User: What chemical problem does this site on the Arthrobacter MarR-family transcriptional regulator pose?

Advisor: Its helices, strands and loop mix nonpolar side chains with both acidic and basic ones. A binder must cover the greasy parts without burying charges that lack a partner. All structures and outcomes here come from computation rather than measurement.

User: The target is: MPMGYWVRRLDASLQAQLDSTLARVHLSRRQWQVLDTLSAAPVTPAEIRDALRPFNAADGGGGQERDLAALVRRGLVLLLDDRLALTEAGSALRSEAAGLVEAARRELTAGIGADEYSIAVSVLERMSNNADRLASR

The starting nanobody is: QVQLVESGGGLVQPGGSLRLSCAASRSLFSNQLVGWYRQAPGKERESVASHFPDGLPNYADSVKGRFTISRDNAKNTVYLQMNSLKPEDTAVYYCTTLNFRILELSWGQGTQVTVSS

Here is the predicted structure of the unmutated complex.
Amino acid sequence: MPMGYWVRRLDASLQAQLDSTLARVHLSRRQWQVLDTLSAAPVTPAEIRDALRPFNAADGGGGQERDLAALVRRGLVLLLDDRLALTEAGSALRSEAAGLVEAARRELTAGIGADEYSIAVSVLERMSNNADRLASR
Amino acid sequence: QVQLVESGGGLVQPGGSLRLSCAASRSLFSNQLVGWYRQAPGKERESVASHFPDGLPNYADSVKGRFTISRDNAKNTVYLQMNSLKPEDTAVYYCTTLNFRILELSWGQGTQVTVSS
């Protein structure tokens, strides 16, 4: 099978696996991104917009309003002055979700050596850069 | 851009009441978080109350039982009823909105509340 088949199949499987993992703690991918972003520090709405850009490009932004409003209603996120911040409950849920995501990541790489993984990532990055150059012609 | 105009501030004795109003230049109905903040001289701005149009309000511990946030959809206006006012409530009060669809945060210019004998 050509590389493009495996790249597309792996991407779809990774997205589905992340969705399944996050569903166990009642989070969407967008909600996870918000909690993870806020785990480092309170941030402005503009910074959240930047973090969510990939999701909005994929679905036109239709789920953003619902997902963000739900985080506030659930008591996981609050507005602190001009910034969004995690509550204690939000920090706890983010930590639980992070543990599940990390466990799944370890399973993904089971039986794959660190050198193999590094080479694969390097190859994908280099090919992506080459493709970008070709598209800019 | 949402324009927010607060009114209803003033000088009041301890134990008194005031009702603040926040008029918005456009509709606030679609999953917007509305809120009231205050800033006393020399202090950081703090949240007072917040409300979704169709949800339960949230209040700072220091104002629970004394303050009530509400809204009037027909007038596109949000209110803060402040009862049993204390000198510690002296501050400039700001109305805010956060639009979750576009992640736009808007602030009013504020209205002064002074609680003094």

How do they meet?

Advisor: Numbering runs sequentially along each chain, without an antibody scheme. The binder's CDR2 lies against target A69, V72 and R73, while CDR3 extends from target E65 and L68 to P45 and L79. Binder framework residue R45 pairs with target D81.

User: What do R101K and L103F do to the binder?

Advisor: Predicted affinity increases, and the pair becomes the running best. Binder F103 keeps the leucine's contacts with target P45, I48, R49 and L68 and adds L52 and Q64. K101 still rests on target E65 but loses arginine's salt bridge there and its backbone hydrogen bond to Q64. Broader packing may outweigh those losses, though neither change is tested alone.

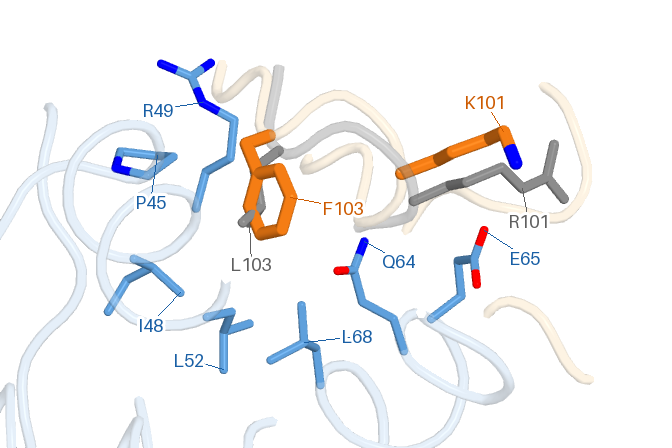
R101K and L103F are shown with target residues including I48, E65 and L68, with old side chains gray, new ones orange and the target blue. Throughout, dashed lines are the polar contacts of just the one model drawn; a bond that most other predictions lack is treated as absent in the text.

User: And G55A in CDR2?

Advisor: It scores below the running best. The glycine makes no lasting contact, whereas alanine touches target R73. However, binder N58 loses its hydrogen bond to the R73 backbone, and binder L33 and T96 leave target V72 and L79. The loop may need glycine's flexibility.

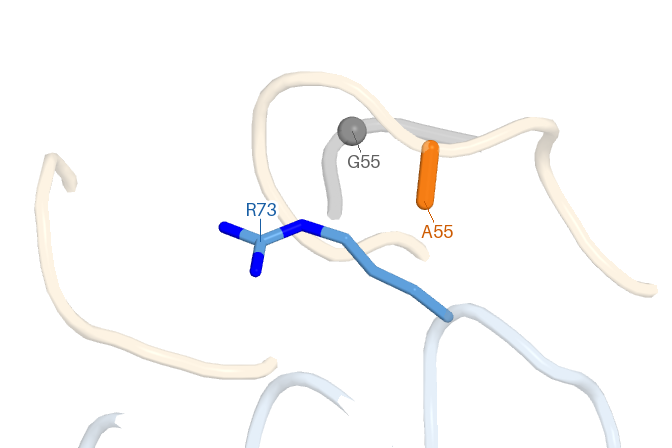
G55A is shown beside target R73, with the old binder overlaid on the new pose.

User: What about F100W with K101N?

Advisor: Predicted affinity decreases sharply. In the running best, binder F100 covers target E65, L68, A69 and V72, and K101 lies on E65. The variant has no reliable placement, so crowding by tryptophan and loss of a positive charge near glutamate are only possible explanations.

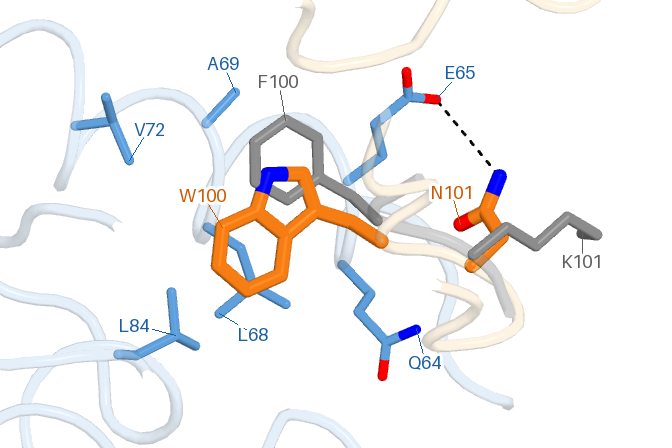
F100W and K101N appear with target Q64, E65, L68, A69 and V72.

User: How does F52D fare?

Advisor: It is predicted to be very harmful. Binder F52 lies across target A69, V72 and R73, and with aspartate the complex becomes uncertain. A nearby arginine apparently cannot compensate for placing a short, charged group on a nonpolar patch.

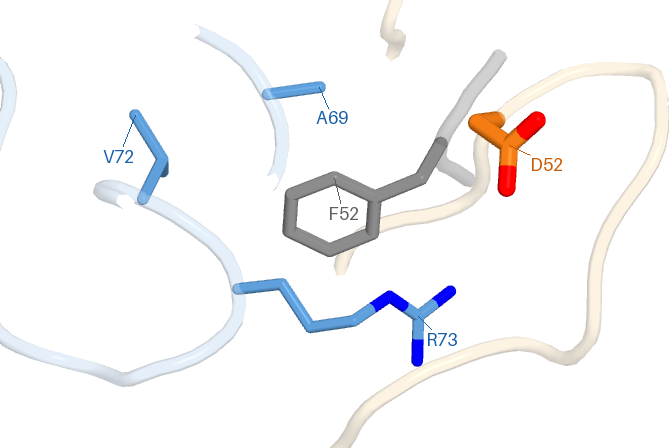
F52D is shown near target A69, V72 and R73, with the variant overlaid on the earlier pose.

User: Suppose N31K, D54S, T96N and K101Y come together.

Advisor: That set scores far below the running best. Binder D54 can no longer form its salt bridge with target R73. Also replaced are T96, on target L79, and K101 and N31, on or grazing target E65. No dependable pose emerges, and the blame cannot be divided.

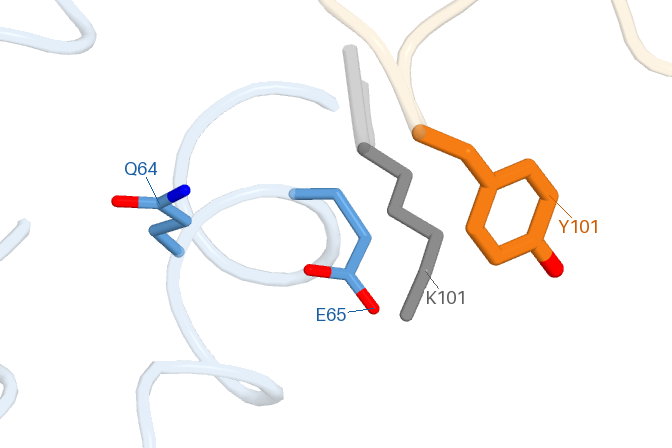
K101Y is shown with target Q64 and E65.

User: What happens with L56R?

Advisor: Predicted affinity decreases. Binder L56 only brushes target R73, while the new arginine presses against it, bringing like charges together. Repulsion probably contributes, and binder L33 also loses target V72.

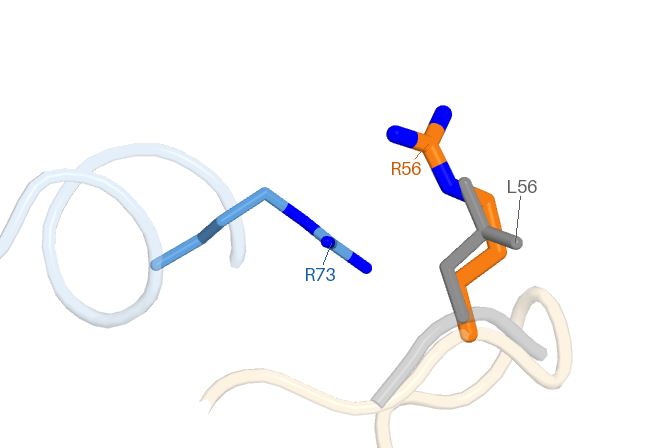
L56R appears beside target R73.

User: And F52N?

Advisor: This change is predicted to be strongly harmful. Nothing convincing replaces the ring's packing on target A69, V72 and R73, as the binder finds no settled position. Since neutral asparagine fares like aspartate, lost hydrophobic surface is a likelier cause than charge alone.

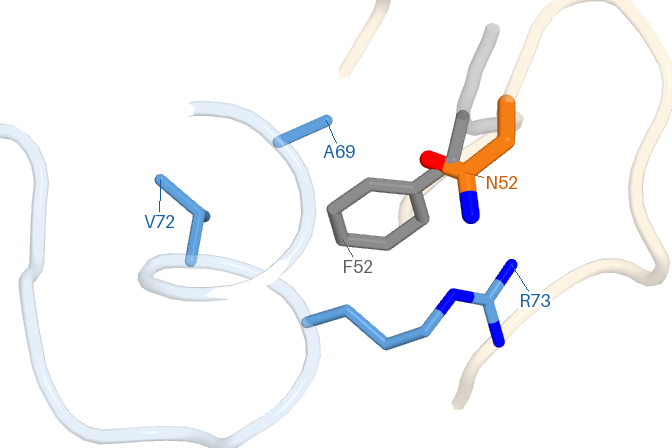
F52N is overlaid on the earlier pose, near target A69, V72 and R73.

User: What of P57E plus F100I?

Advisor: Together they score far below the running best. Binder P57 hardly reaches target R73, while F100 packs along the helix bearing L68. Removing proline may loosen CDR2, or isoleucine may fit that helix poorly, but the pose is too uncertain to tell.

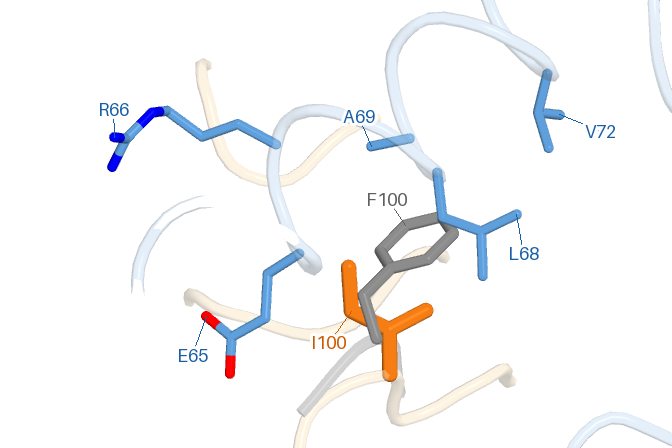
F100I is shown with target E65, L68, A69 and V72.

User: How about L33W and L56F?

Advisor: The pair is predicted to be harmful. Binder W33 extends from target V72 to L79, but binder L98 loses L79, and N58 loses its bond to the target R73 backbone. F56 makes no steady contact. The tryptophan may be displacing a neighbour rather than filling empty space.

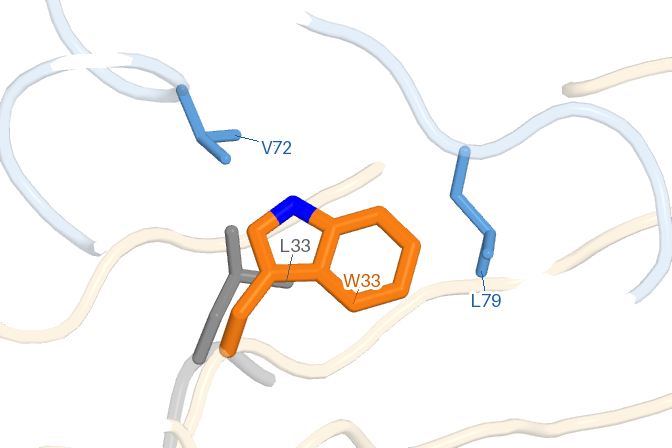
L33W appears with target V72 and L79.

User: What does L98I do?

Advisor: It is predicted to be harmless, scoring about level with the running best, which stays as it is. Both side chains pack on target L79, suggesting that this contact tolerates either branching pattern.

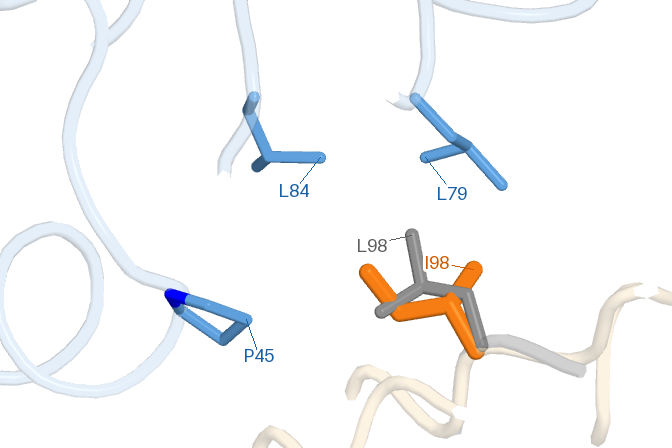
L98I is shown with target P45, L79 and L84.

User: And L98F with L105N?

Advisor: Predicted affinity decreases steeply. Both binder leucines rest on target L79, and L105 also meets P45 and D82. The variant cannot be placed with confidence. Either extra bulk or a polar amide could disturb this largely nonpolar cluster.

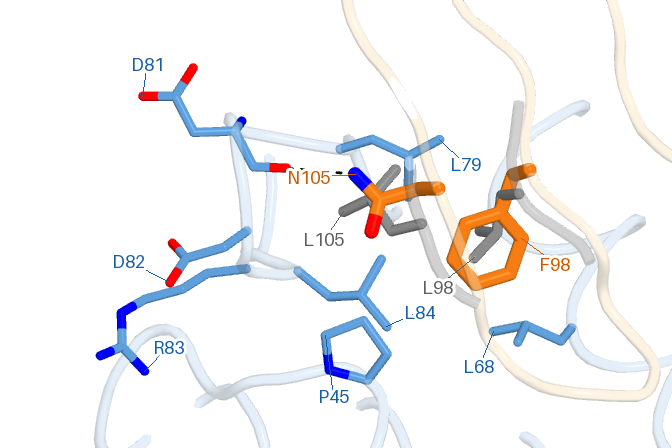
L98F and L105N appear with target P45, L79, D82 and L84.

User: What about L33I?

Advisor: It scores above the running best and takes its place. Binder I33 keeps target V72 and adds A69. Binder L98 and F100 now reach target L84, although F52 loses A69 and F103 loses Q64. Branching nearer the backbone seems to let the surrounding hydrophobic residues settle better.

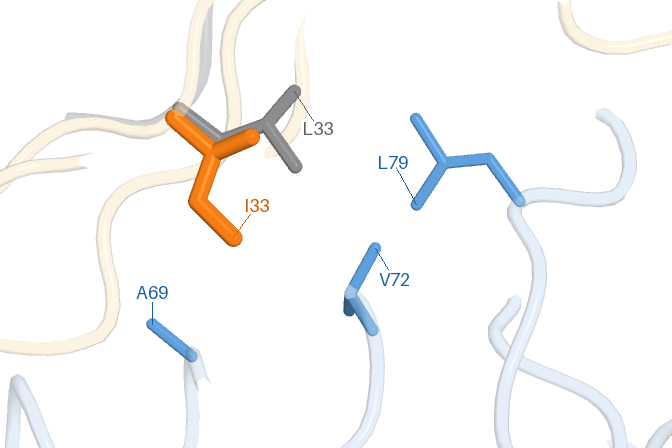
L33I is shown with target A69, V72 and L79.

User: How do D54Y, T96S, L98S and F103N fare together?

Advisor: They are predicted to be severely harmful. They replace the binder's salt-bridge partner for target R73 and the side chains covering target L79, L84 and the patch around I48. No trustworthy pose remains. Lost nonpolar surface is a plausible cause, but no single change can be blamed.

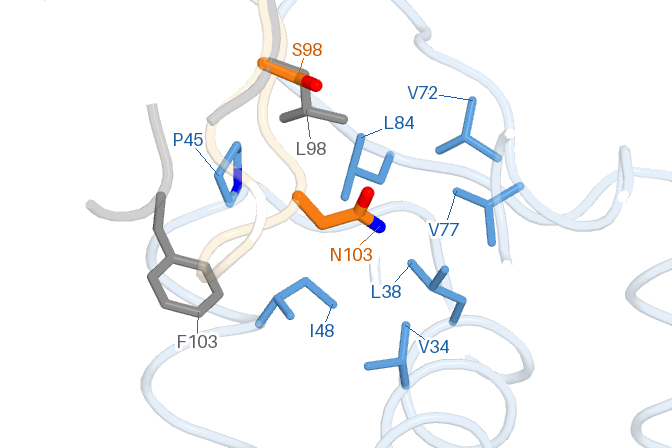
L98S and F103N are overlaid on the earlier pose, with target residues including P45, I48 and L84.

User: And F100L with I102T?

Advisor: Predicted affinity decreases greatly. Binder L100 keeps target L68 and A69 but loses L84, and T102 gives up isoleucine's faint touch on target R49. Binder I33, Y37 and N58 lose contacts too. These shifts do not reveal which change is responsible.

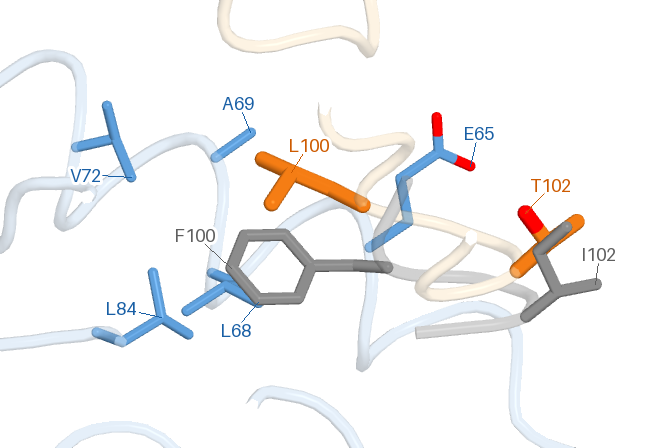
F100L and I102T are shown in a view of target L68, A69 and L84.

User: What comes of F52I, P53S, F100L and F103L?

Advisor: The combination is predicted to be helpful and becomes the running best, with a shifted pose. Binder I52 adds target A69 to V72 and R73. S53 trades proline's packing on A69 for a backbone hydrogen bond to R73. Binder S30 and N31 also bond to R73, while D54 loses its salt bridge.

Binder L100 gives up target L84 but gains E65 and a backbone hydrogen bond to Q64. L103 leaves target L52, meets Q64 and bonds through its backbone to R49. Smaller side chains may let the backbone approach more closely. F100L also occurs in the previous trial, so its value may depend on its companions.

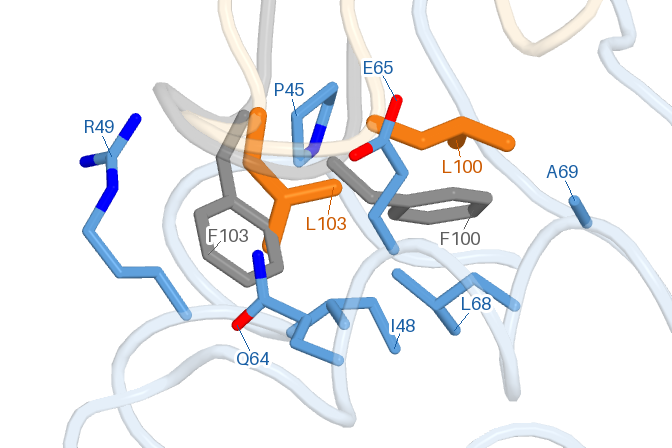
F100L and F103L appear with target residues including I48, R49, Q64 and L68.

User: What does L103D do?

Advisor: It scores far below the running best. Binder D103 forms a salt bridge with target R49 and keeps P45, but loses I48, Q64 and L68. Binder L100 and K101 also lose their backbone bonds to Q64. The ion pair apparently cannot repay the lost packing and hydrogen bonds.

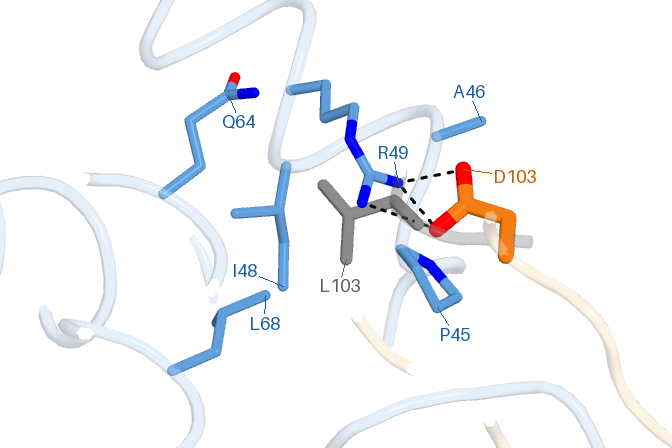
L103D is shown with target P45, I48, R49, Q64 and L68.

User: Which design is best overall?

Advisor: It carries L33I, F52I, P53S, F100L and R101K, with position 103 back at leucine. Its predicted affinity is far above the start's, though the modelled interface is only moderately confident.

Its sequence is: QVQLVESGGGLVQPGGSLRLSCAASRSLFSNQIVGWYRQAPGKERESVASHISDGLPNYADSVKGRFTISRDNAKNTVYLQMNSLKPEDTAVYYCTTLNLKILELSWGQGTQVTVSS

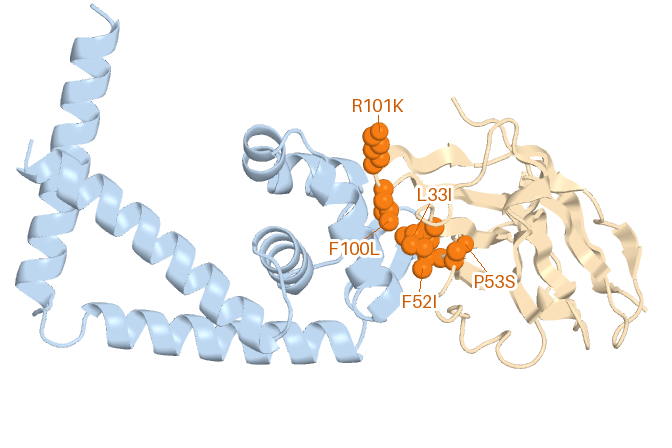
The final complex has the target in pale blue, the binder in pale orange and the side chains that differ from the start as orange spheres.

User: So what does this target want from a binder?

Advisor: The predictions favor a hydrophobic core of moderate-sized side chains. That means isoleucine at binder 33 and isoleucine or phenylalanine at 52 against target V72, leucine or isoleucine at 98 against L79, and leucine or phenylalanine at 103 against P45, I48 and L68. Binder 100 covers target L68 and A69 with phenylalanine or, in the right company, leucine.

Around that core, they favor backbone hydrogen bonds to target R49, Q64 and R73, glycine at binder 55, and positive side chains at binder 45 and 101 near target D81 and E65. They disfavor short polar or acidic residues in the core, even where a salt bridge forms, and an arginine facing target R73. Tryptophan at binder 33 or 100 also looks risky, although it is only tested alongside other changes.